User: How does this antibody Fv sit on its target, the Rhizobium molecular chaperone DnaK, or possibly one domain of it?
Target: MNIVEIKTELEDRRRGLEKRLAMIDSDLGQELDDDSSDRAIETENDEVLIGLERSGREELKAILSALDRIEKGDFGRCVLCGGDIGEPRLAALPFTPYCVECARETAKA
Starting design: VH: QVQLVQSGAEVKKPGSSVKVSCKASGGNLKDFTIHWVRQAPGQGLEWMGIIQAYFDFTYYNQRFKGRVTITADESTSTAYMELSSLRSEDTAVYYCARMPNGIPGRYKLDVWGQGTLVTVSS VL: DIVMTQTPLSLSVTPGQPASISCRSSQSLLDSFGNSRLHWYLQKPGQSPQLLIYEASNRFSGVPDRFSGSGSGTDFTLKISRVEAEDVGVYYCMQNNRLPFTFGQGTKLEIK

Here is the predicted structure of the unmutated complex.
């Protein structure tokens, strides 16, 4: 496994998410036009943007934690049991903090 | 250096709930898990559950049949364990302990709280 | 659940003599790197548990070298080469290979 390549991918993904979240925050900050015949459409779009913002912040949190673990030399270890996450799993999910066994128990995370 | 300080002893009636706090100082909850372990008088250690506050992950020992809830507040660096529908058999000392993430501290409960005695009596 | 069985449950030792405590797990505690996820704790009278040995054989920082751990997979042993008065308490083995994590029943060590 190439840690430098993974770190670069995670940093690129972090930067892209930060830009997207900043754009979503700007859009949500806009006041709805009371005279607009599109109010229902704008309200529906706001609900989608709120969901995307929440999902994006959760991913960003996981990415920042993965980068921190790379920095500390802990990358690839499950944060619950300390076991090996495994290269195939990290190739698919580079920011996952869990091994397969603990991930089975984390349906709510 | 991380220290775990727990809330004080409590006396409870059967059927009620107790919530024990565990404040971590000198560390960041993102860097370790908090485990809860209890010990009835004259008995051994019983593992109750775990929280990783940063990822909002919890796991509970099924022996408590959904009576245990573990939470954390990262802003105050405090974990909580709540045990509901208390029975006299729940009289025990309740400990919190941490398991650090990182290589030097992996797989071990290296810091323990002082324990909180919970007495359930009618 | 992985069941952890300790023997003996009680041990009375003359100071300066050796002591040996066995822990057996119902399932292998080997991880994918061949390390056993088995740890030993001592609870001295009136105190919280404290870590002695991690991953079967590694002494935790500050633990005297008269304590040693051995074993792999399912059978583990904690040895004290020369028991001292400060070693009195209850010894527990603990596994963290599979959730829920589990402790042995404990072995009470007393001085004769």
């Amino acid at each position: 496994m190439n840690i430098v390549e993974i770190k670069t991918e995670l940093e690129d993904r972090r930067r892209g998410l930060e830009k997207r979240l900043a754009m979503i925050d700007s859009d949500l900050g806009q006041e709805l036009d009371d005279d607009s015949s599109d109010r229902a459409i704008e309200t529906e779009n706001d609900e989608v943007l709120i969901g995307l913002e929440r999902s994006g912040r959760e991913e960003l949190k996981a990415i920042l934690s993965a980068l921190d673990r790379i920095e500390k030399g802990d990358f690839g270890r499950c944060v619950l049991c300390g076991g090996d996450i495994g290269e195939p799993r990290l190739a698919a999910l580079p920011f996952t903090p869990y091994c397969v066994e603990c991930a089975r128990e984390t349906a709510k995370a | 250096q991380v220290q775990l300080v727990q809330s004080g002893a409590e006396v409870k009636k059967p059927g009620s709930s107790v919530k024990v706090s565990c404040k971590a100082s000198g560390g960041n909850l993102k860097d370790f898990t908090i485990h809860w372990v209890r010990q009835a008088p004259g008995q051994g250690l019983e593992w109750m559950g775990i929280i990783q506050a940063y990822f909002d992950f919890t796991y509970y020992n099924q022996r408590f049949k959904g009576r245990v809830t573990i939470t954390a507040d990262e802003s105050t660096s405090t974990a909580y364990m709540e045990l509901s529908s208390l029975r006299s058999e729940d009289t025990a000392v309740y400990y919190c302990a941490r398991m650090p993430n990182g290589i030097p501290g992996r797989y071990k409960l290296d810091v323990w709280g002082q324990g909180t005695l919970v007495t359930v009596s009618s | 659940d992985i069941v952890m069985t300790q023997t003996p449950l009680s041990l009375s030792v003359t100071p300066g003599q050796p002591a040996s405590i066995s822990c057996r797990s119902s399932q292998s505690l080997l991880d994918s790197f061949g390390n056993s996820r088995l740890h030993w704790y001592l609870q001295k009278p009136g105190q919280s548990p404290q870590l002695l040995i991690y991953e079967a054989s590694n002494r935790f920082s500050g633990v005297p070298d008269r304590f040693s751990g051995s074993g792999s997979g399912t059978d583990f042993t904690l040895k004290i080469s020369r028991v001292e008065a400060e070693d009195v308490g209850v010894y527990y083995c603990m596994q963290n290979n599979r959730l829920p994590f589990t402790f042995g029943q404990g072995t009470k060590l007393e001085i004769k």

Expert: The VH loops gather around target V79, L80 and C81 and reach the helix bearing K61 and S65, while VL meets target C81, D84 and E101. Numbering is sequential along each chain, and binder residues are marked VH or VL. All structures and outcomes here are computed, not measured.

User: If VH G102R + VH Y107D were built, would it beat the starting design at binding?

Expert: Probably not; it is predicted to fall far short. In CDR-H3, VH G102 grazes target D74, while VH Y107 lies against target G82 and G83 and hydrogen-bonds to the G82 backbone. The variant cannot be placed reliably, and neither mutation can be singled out. The start remains the current lead.

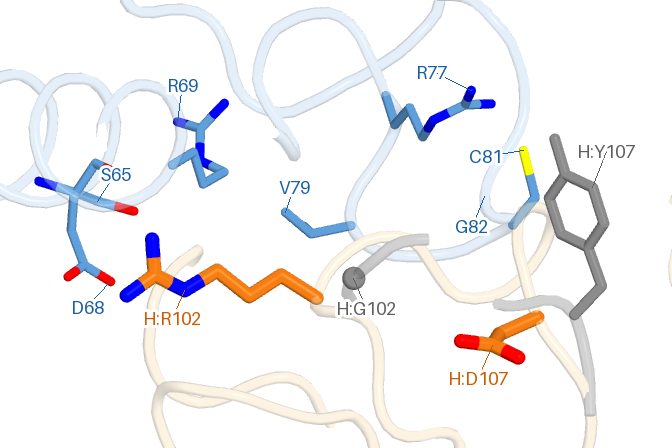
VH G102R + VH Y107D overlaid on the earlier pose near target R69, R77 and G82, with old side chains gray, new ones orange and target residues blue. Throughout, dashed lines are the polar contacts of just the one model drawn; the text follows the consensus of the predictions, so the two can differ.

User: Classify VH G102Y + VL R37N as affinity-enhancing, affinity-reducing or neutral.

Expert: Affinity-reducing, by prediction. A bulky ring replaces the glycine beside target D74, and short asparagine replaces a CDR-L1 arginine that hydrogen-bonds to the target C81 backbone. Crowding or lost reach could be responsible, but the new pose is uncertain.

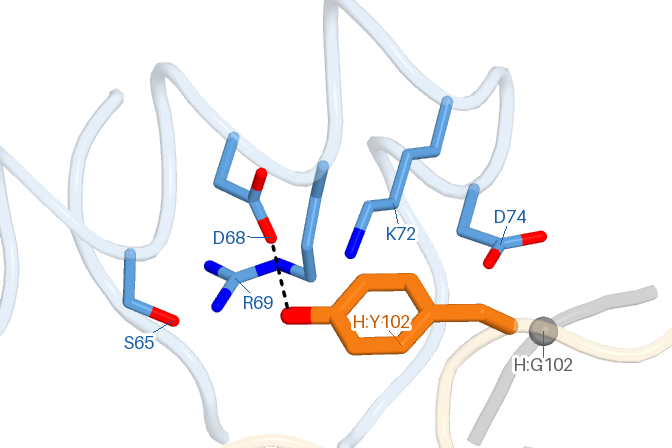
VH G102Y beside target R69, K72 and D74.

User: Should I expect VH F57M + VL N96M to leave binding intact, or change it?

Expert: Expect it to stay about intact. At VH 57 in CDR-H2, methionine keeps the contact with target L80 and trades E105 and T106 for Y98. VL 96 only brushes target C81 either way. Elsewhere, VH K30 loses its salt bridge to target D68, while VH F55 gains contact with target A62. The exchanges seem to balance, and neither mutation is kept.

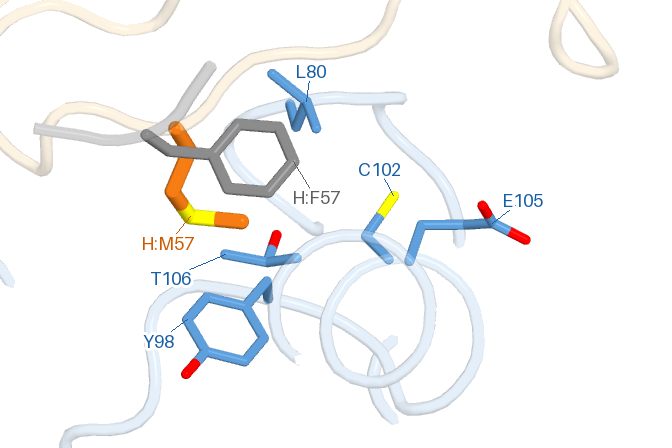
VH F57M among target L80, Y98, E105 and T106.

User: Does VH I50W + VH M99I give better affinity than the current lead has?

Expert: No, far poorer predicted affinity. VH I50 rests on target L80, and VH M99 on target C81. Bulky tryptophan or stiffer, branched isoleucine may fit this loop badly, though there is no dependable pose to check.

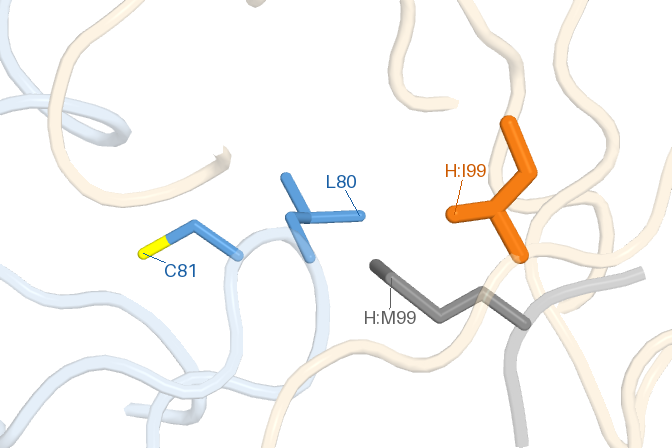
VH M99I next to target L80 and C81.

User: Does VH F55L disrupt association with the target?

Expert: Yes, modelled association is severely disrupted. This CDR-H2 phenylalanine nestles among target S65, V79, P97 and Y98. Leucine is also hydrophobic but yields no trustworthy pose, suggesting that the site needs the broad, flat ring.

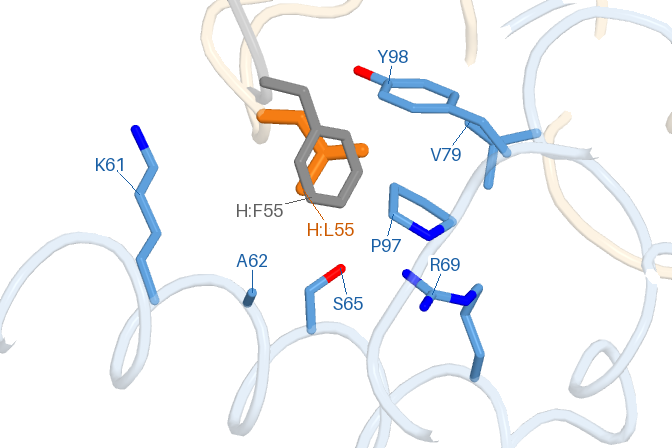
VH F55L among target S65, V79, P97 and Y98.

User: Would VH F55T be preferred over the current lead for engaging the target?

Expert: No, the lead is predicted to bind better. Small, polar threonine probably cannot span target S65 to P97 as the ring does, and its placement is unresolved. The contacts don't explain why it costs less than leucine.

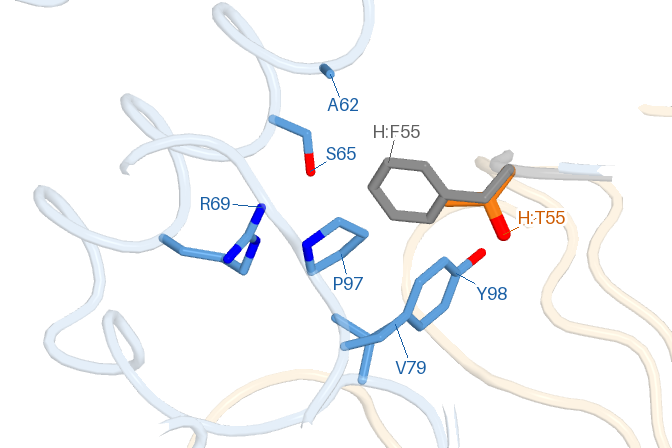
VH F55T overlaid on the earlier pose, near target S65, V79, P97 and Y98.

User: Assuming VH Y54F + VH N101V were built, would it outbind the current lead?

Expert: Probably not; its computed binding is weaker. VH Y54 in CDR-H2 leans on target K61 and S65 and hydrogen-bonds with K61, while VH N101 in CDR-H3 touches target V79. The mutations remove a hydroxyl and an amide, but without a reliable pose either could be at fault.

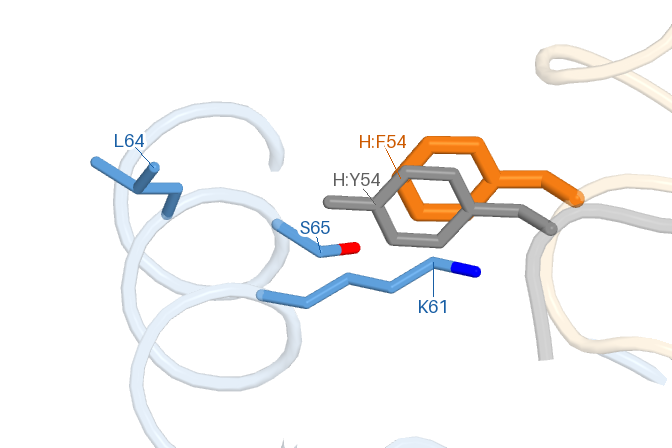
VH Y54F beside target K61, L64 and S65.

User: Is VH R106W affinity-enhancing, affinity-reducing or neutral?

Expert: Strongly affinity-reducing in the predictions. VH R106 in CDR-H3 lies against target R77, so replacing it removes a close pairing of positive charges. Yet tryptophan finds no convincing pose. The old contacts don't explain this; the large ring may simply not fit.

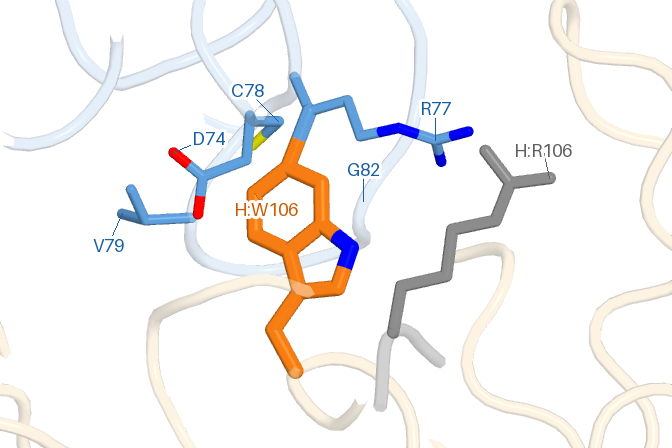
VH R106W near target D74, R77 and V79.

User: Would VH Y54T + VH Y107Q leave binding intact, or change it?

Expert: It is predicted to change it, much for the worse. Both aromatic rings go, one from target K61 and S65, the other from target G82 and G83. The smaller replacements probably cover less surface, though their positions and separate effects are unclear.

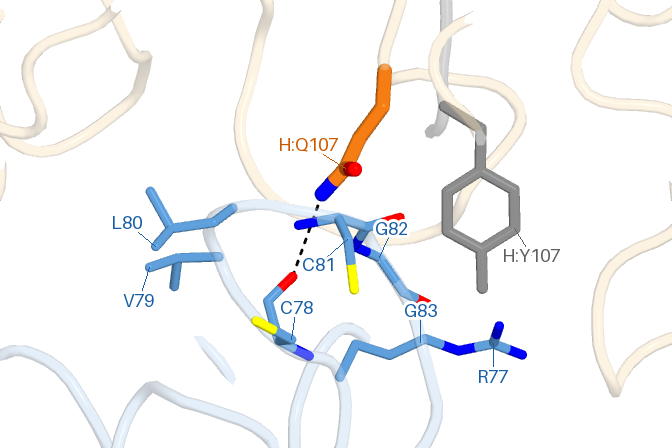
VH Y107Q near target R77, G82 and G83.

User: Does VH T33M improve on the current lead's affinity?

Expert: No, expected affinity is far poorer. VH T33 in CDR-H1 already touches target L80, so the longer methionine may have no room. That is an inference, since the variant's pose is unsettled.

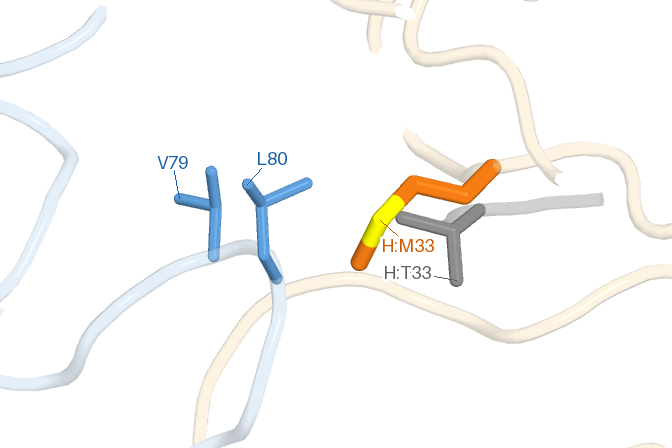
VH T33M beside target V79 and L80.

User: Does VH Q52N + VH N101I disrupt association?

Expert: No, predicted association is greatly promoted, and this variant becomes the current lead. Where VH Q52 rests on target L80, the shorter asparagine hydrogen-bonds to the target V79 backbone. VH I101 keeps the contact with V79, now matching that valine with a nonpolar side chain. VH P104 also settles against target G73 and D74, although VH K30 loses its salt bridge and VH Y54 its bond to the target K61 backbone. Engaging both the backbone and side chain of V79 plausibly helps, but neither mutation can be credited alone.

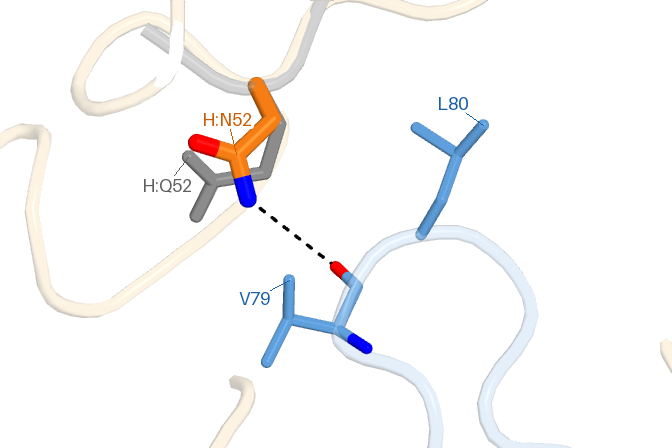
VH Q52N beside target V79 and L80.

User: Would VH F57A + VH G102Q be preferred over this new lead?

Expert: No; neither design is predicted to bind better, so the lead stays. In it, VH F57 touches target Y98 and T106, whereas alanine keeps only Y98. VH 102 swaps a backbone hydrogen bond with target D74 for a hydrogen bond to target K72. Both mutations may be mild, or their effects may cancel.

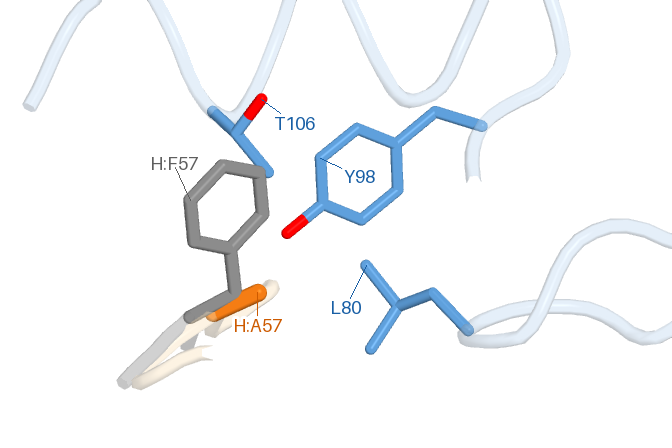
VH F57A near target L80, Y98 and T106.

User: If VL N35T were built, would it beat the current lead at binding?

Expert: Most likely, yes, according to the predictions, and it is carried forward. The CDR-L1 asparagine only skims target R77, whereas threonine hydrogen-bonds to it. Its hydroxyl appears better placed to accept a bond from the arginine.

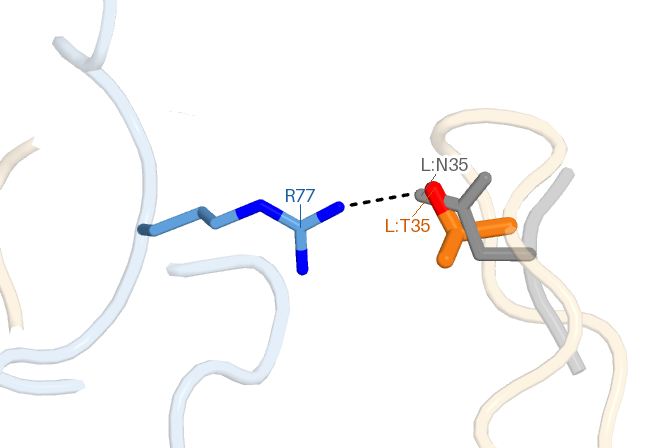
VL N35T beside target R77.

User: How would you classify the effect of VH Y107D alone on affinity?

Expert: Sharply affinity-reducing, as modelled. In the current lead, the tyrosine hydrogen-bonds to target D74 and lies across D74, R77 and G82. Aspartate instead forms a salt bridge with target R77, while VL T35 loses its bond to R77 and VH P104 leaves target G73 and D74. A charge pair apparently cannot replace the ring and the neighboring contacts it supports.

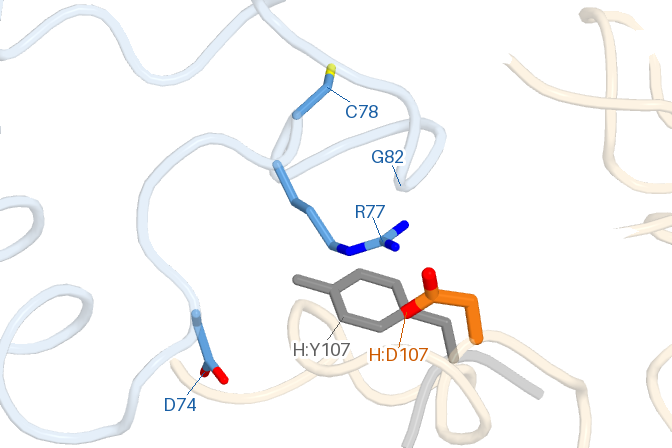
VH Y107D among target D74, R77 and G82.

User: Should I expect VL L99P to leave binding intact, or change it?

Expert: Expect it to remain about intact. Leucine and proline both touch target C81 from CDR-L3, and VH T33 gains contact with target L80. Either nonpolar residue seems adequate, and the lead is unchanged.

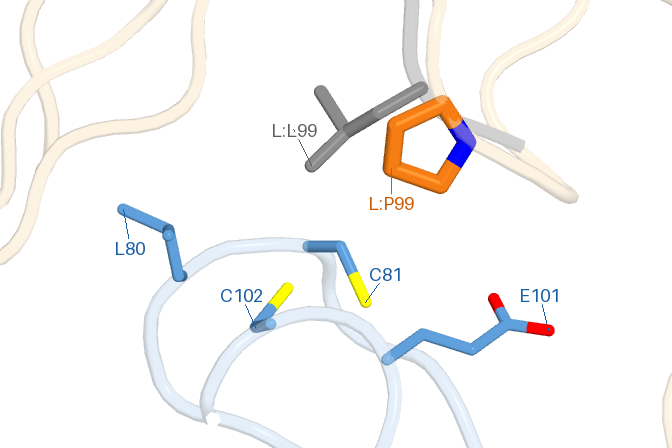
VL L99P near target L80, C81 and E101.

User: Which design comes out best overall?

Expert: The one carrying VH Q52N + VH N101I + VL N35T. It is predicted to bind far better than the start, with moderate confidence in its interface.
Final design: VH: QVQLVQSGAEVKKPGSSVKVSCKASGGNLKDFTIHWVRQAPGQGLEWMGIINAYFDFTYYNQRFKGRVTITADESTSTAYMELSSLRSEDTAVYYCARMPIGIPGRYKLDVWGQGTLVTVSS VL: DIVMTQTPLSLSVTPGQPASISCRSSQSLLDSFGTSRLHWYLQKPGQSPQLLIYEASNRFSGVPDRFSGSGSGTDFTLKISRVEAEDVGVYYCMQNNRLPFTFGQGTKLEIK

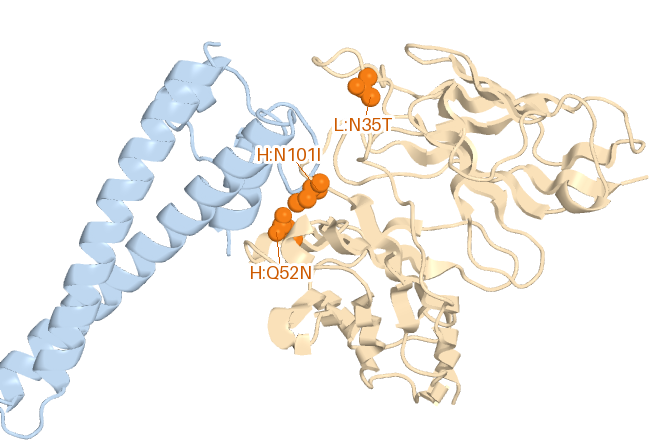
The final complex, with the target pale blue, the binder pale orange and the side chains from VH Q52N + VH N101I + VL N35T as orange spheres.

User: What does this target want from a binder?

Expert: The predictions favor a close fit around the target loop from D74 to D84. At target V79, they favor the aromatic VH F55, which also reaches the neighboring helix, and the pairing of hydrogen-bonding VH N52 with hydrophobic VH I101. Around target D74 and R77, they favor the ring of VH Y107 and the small hydroxyl-bearing VL T35.

VH I50 and VH Y54 meet target L80 and K61, and VL R37 bonds to the loop's backbone. These look worth keeping, though they are changed only in paired mutations. VH 57, VL 96 and VL 99 appear more tolerant.

The predictions argue against leucine or threonine at VH 55, methionine at VH 33, tryptophan at VH 106, and giving up the VH Y107 ring for a salt bridge.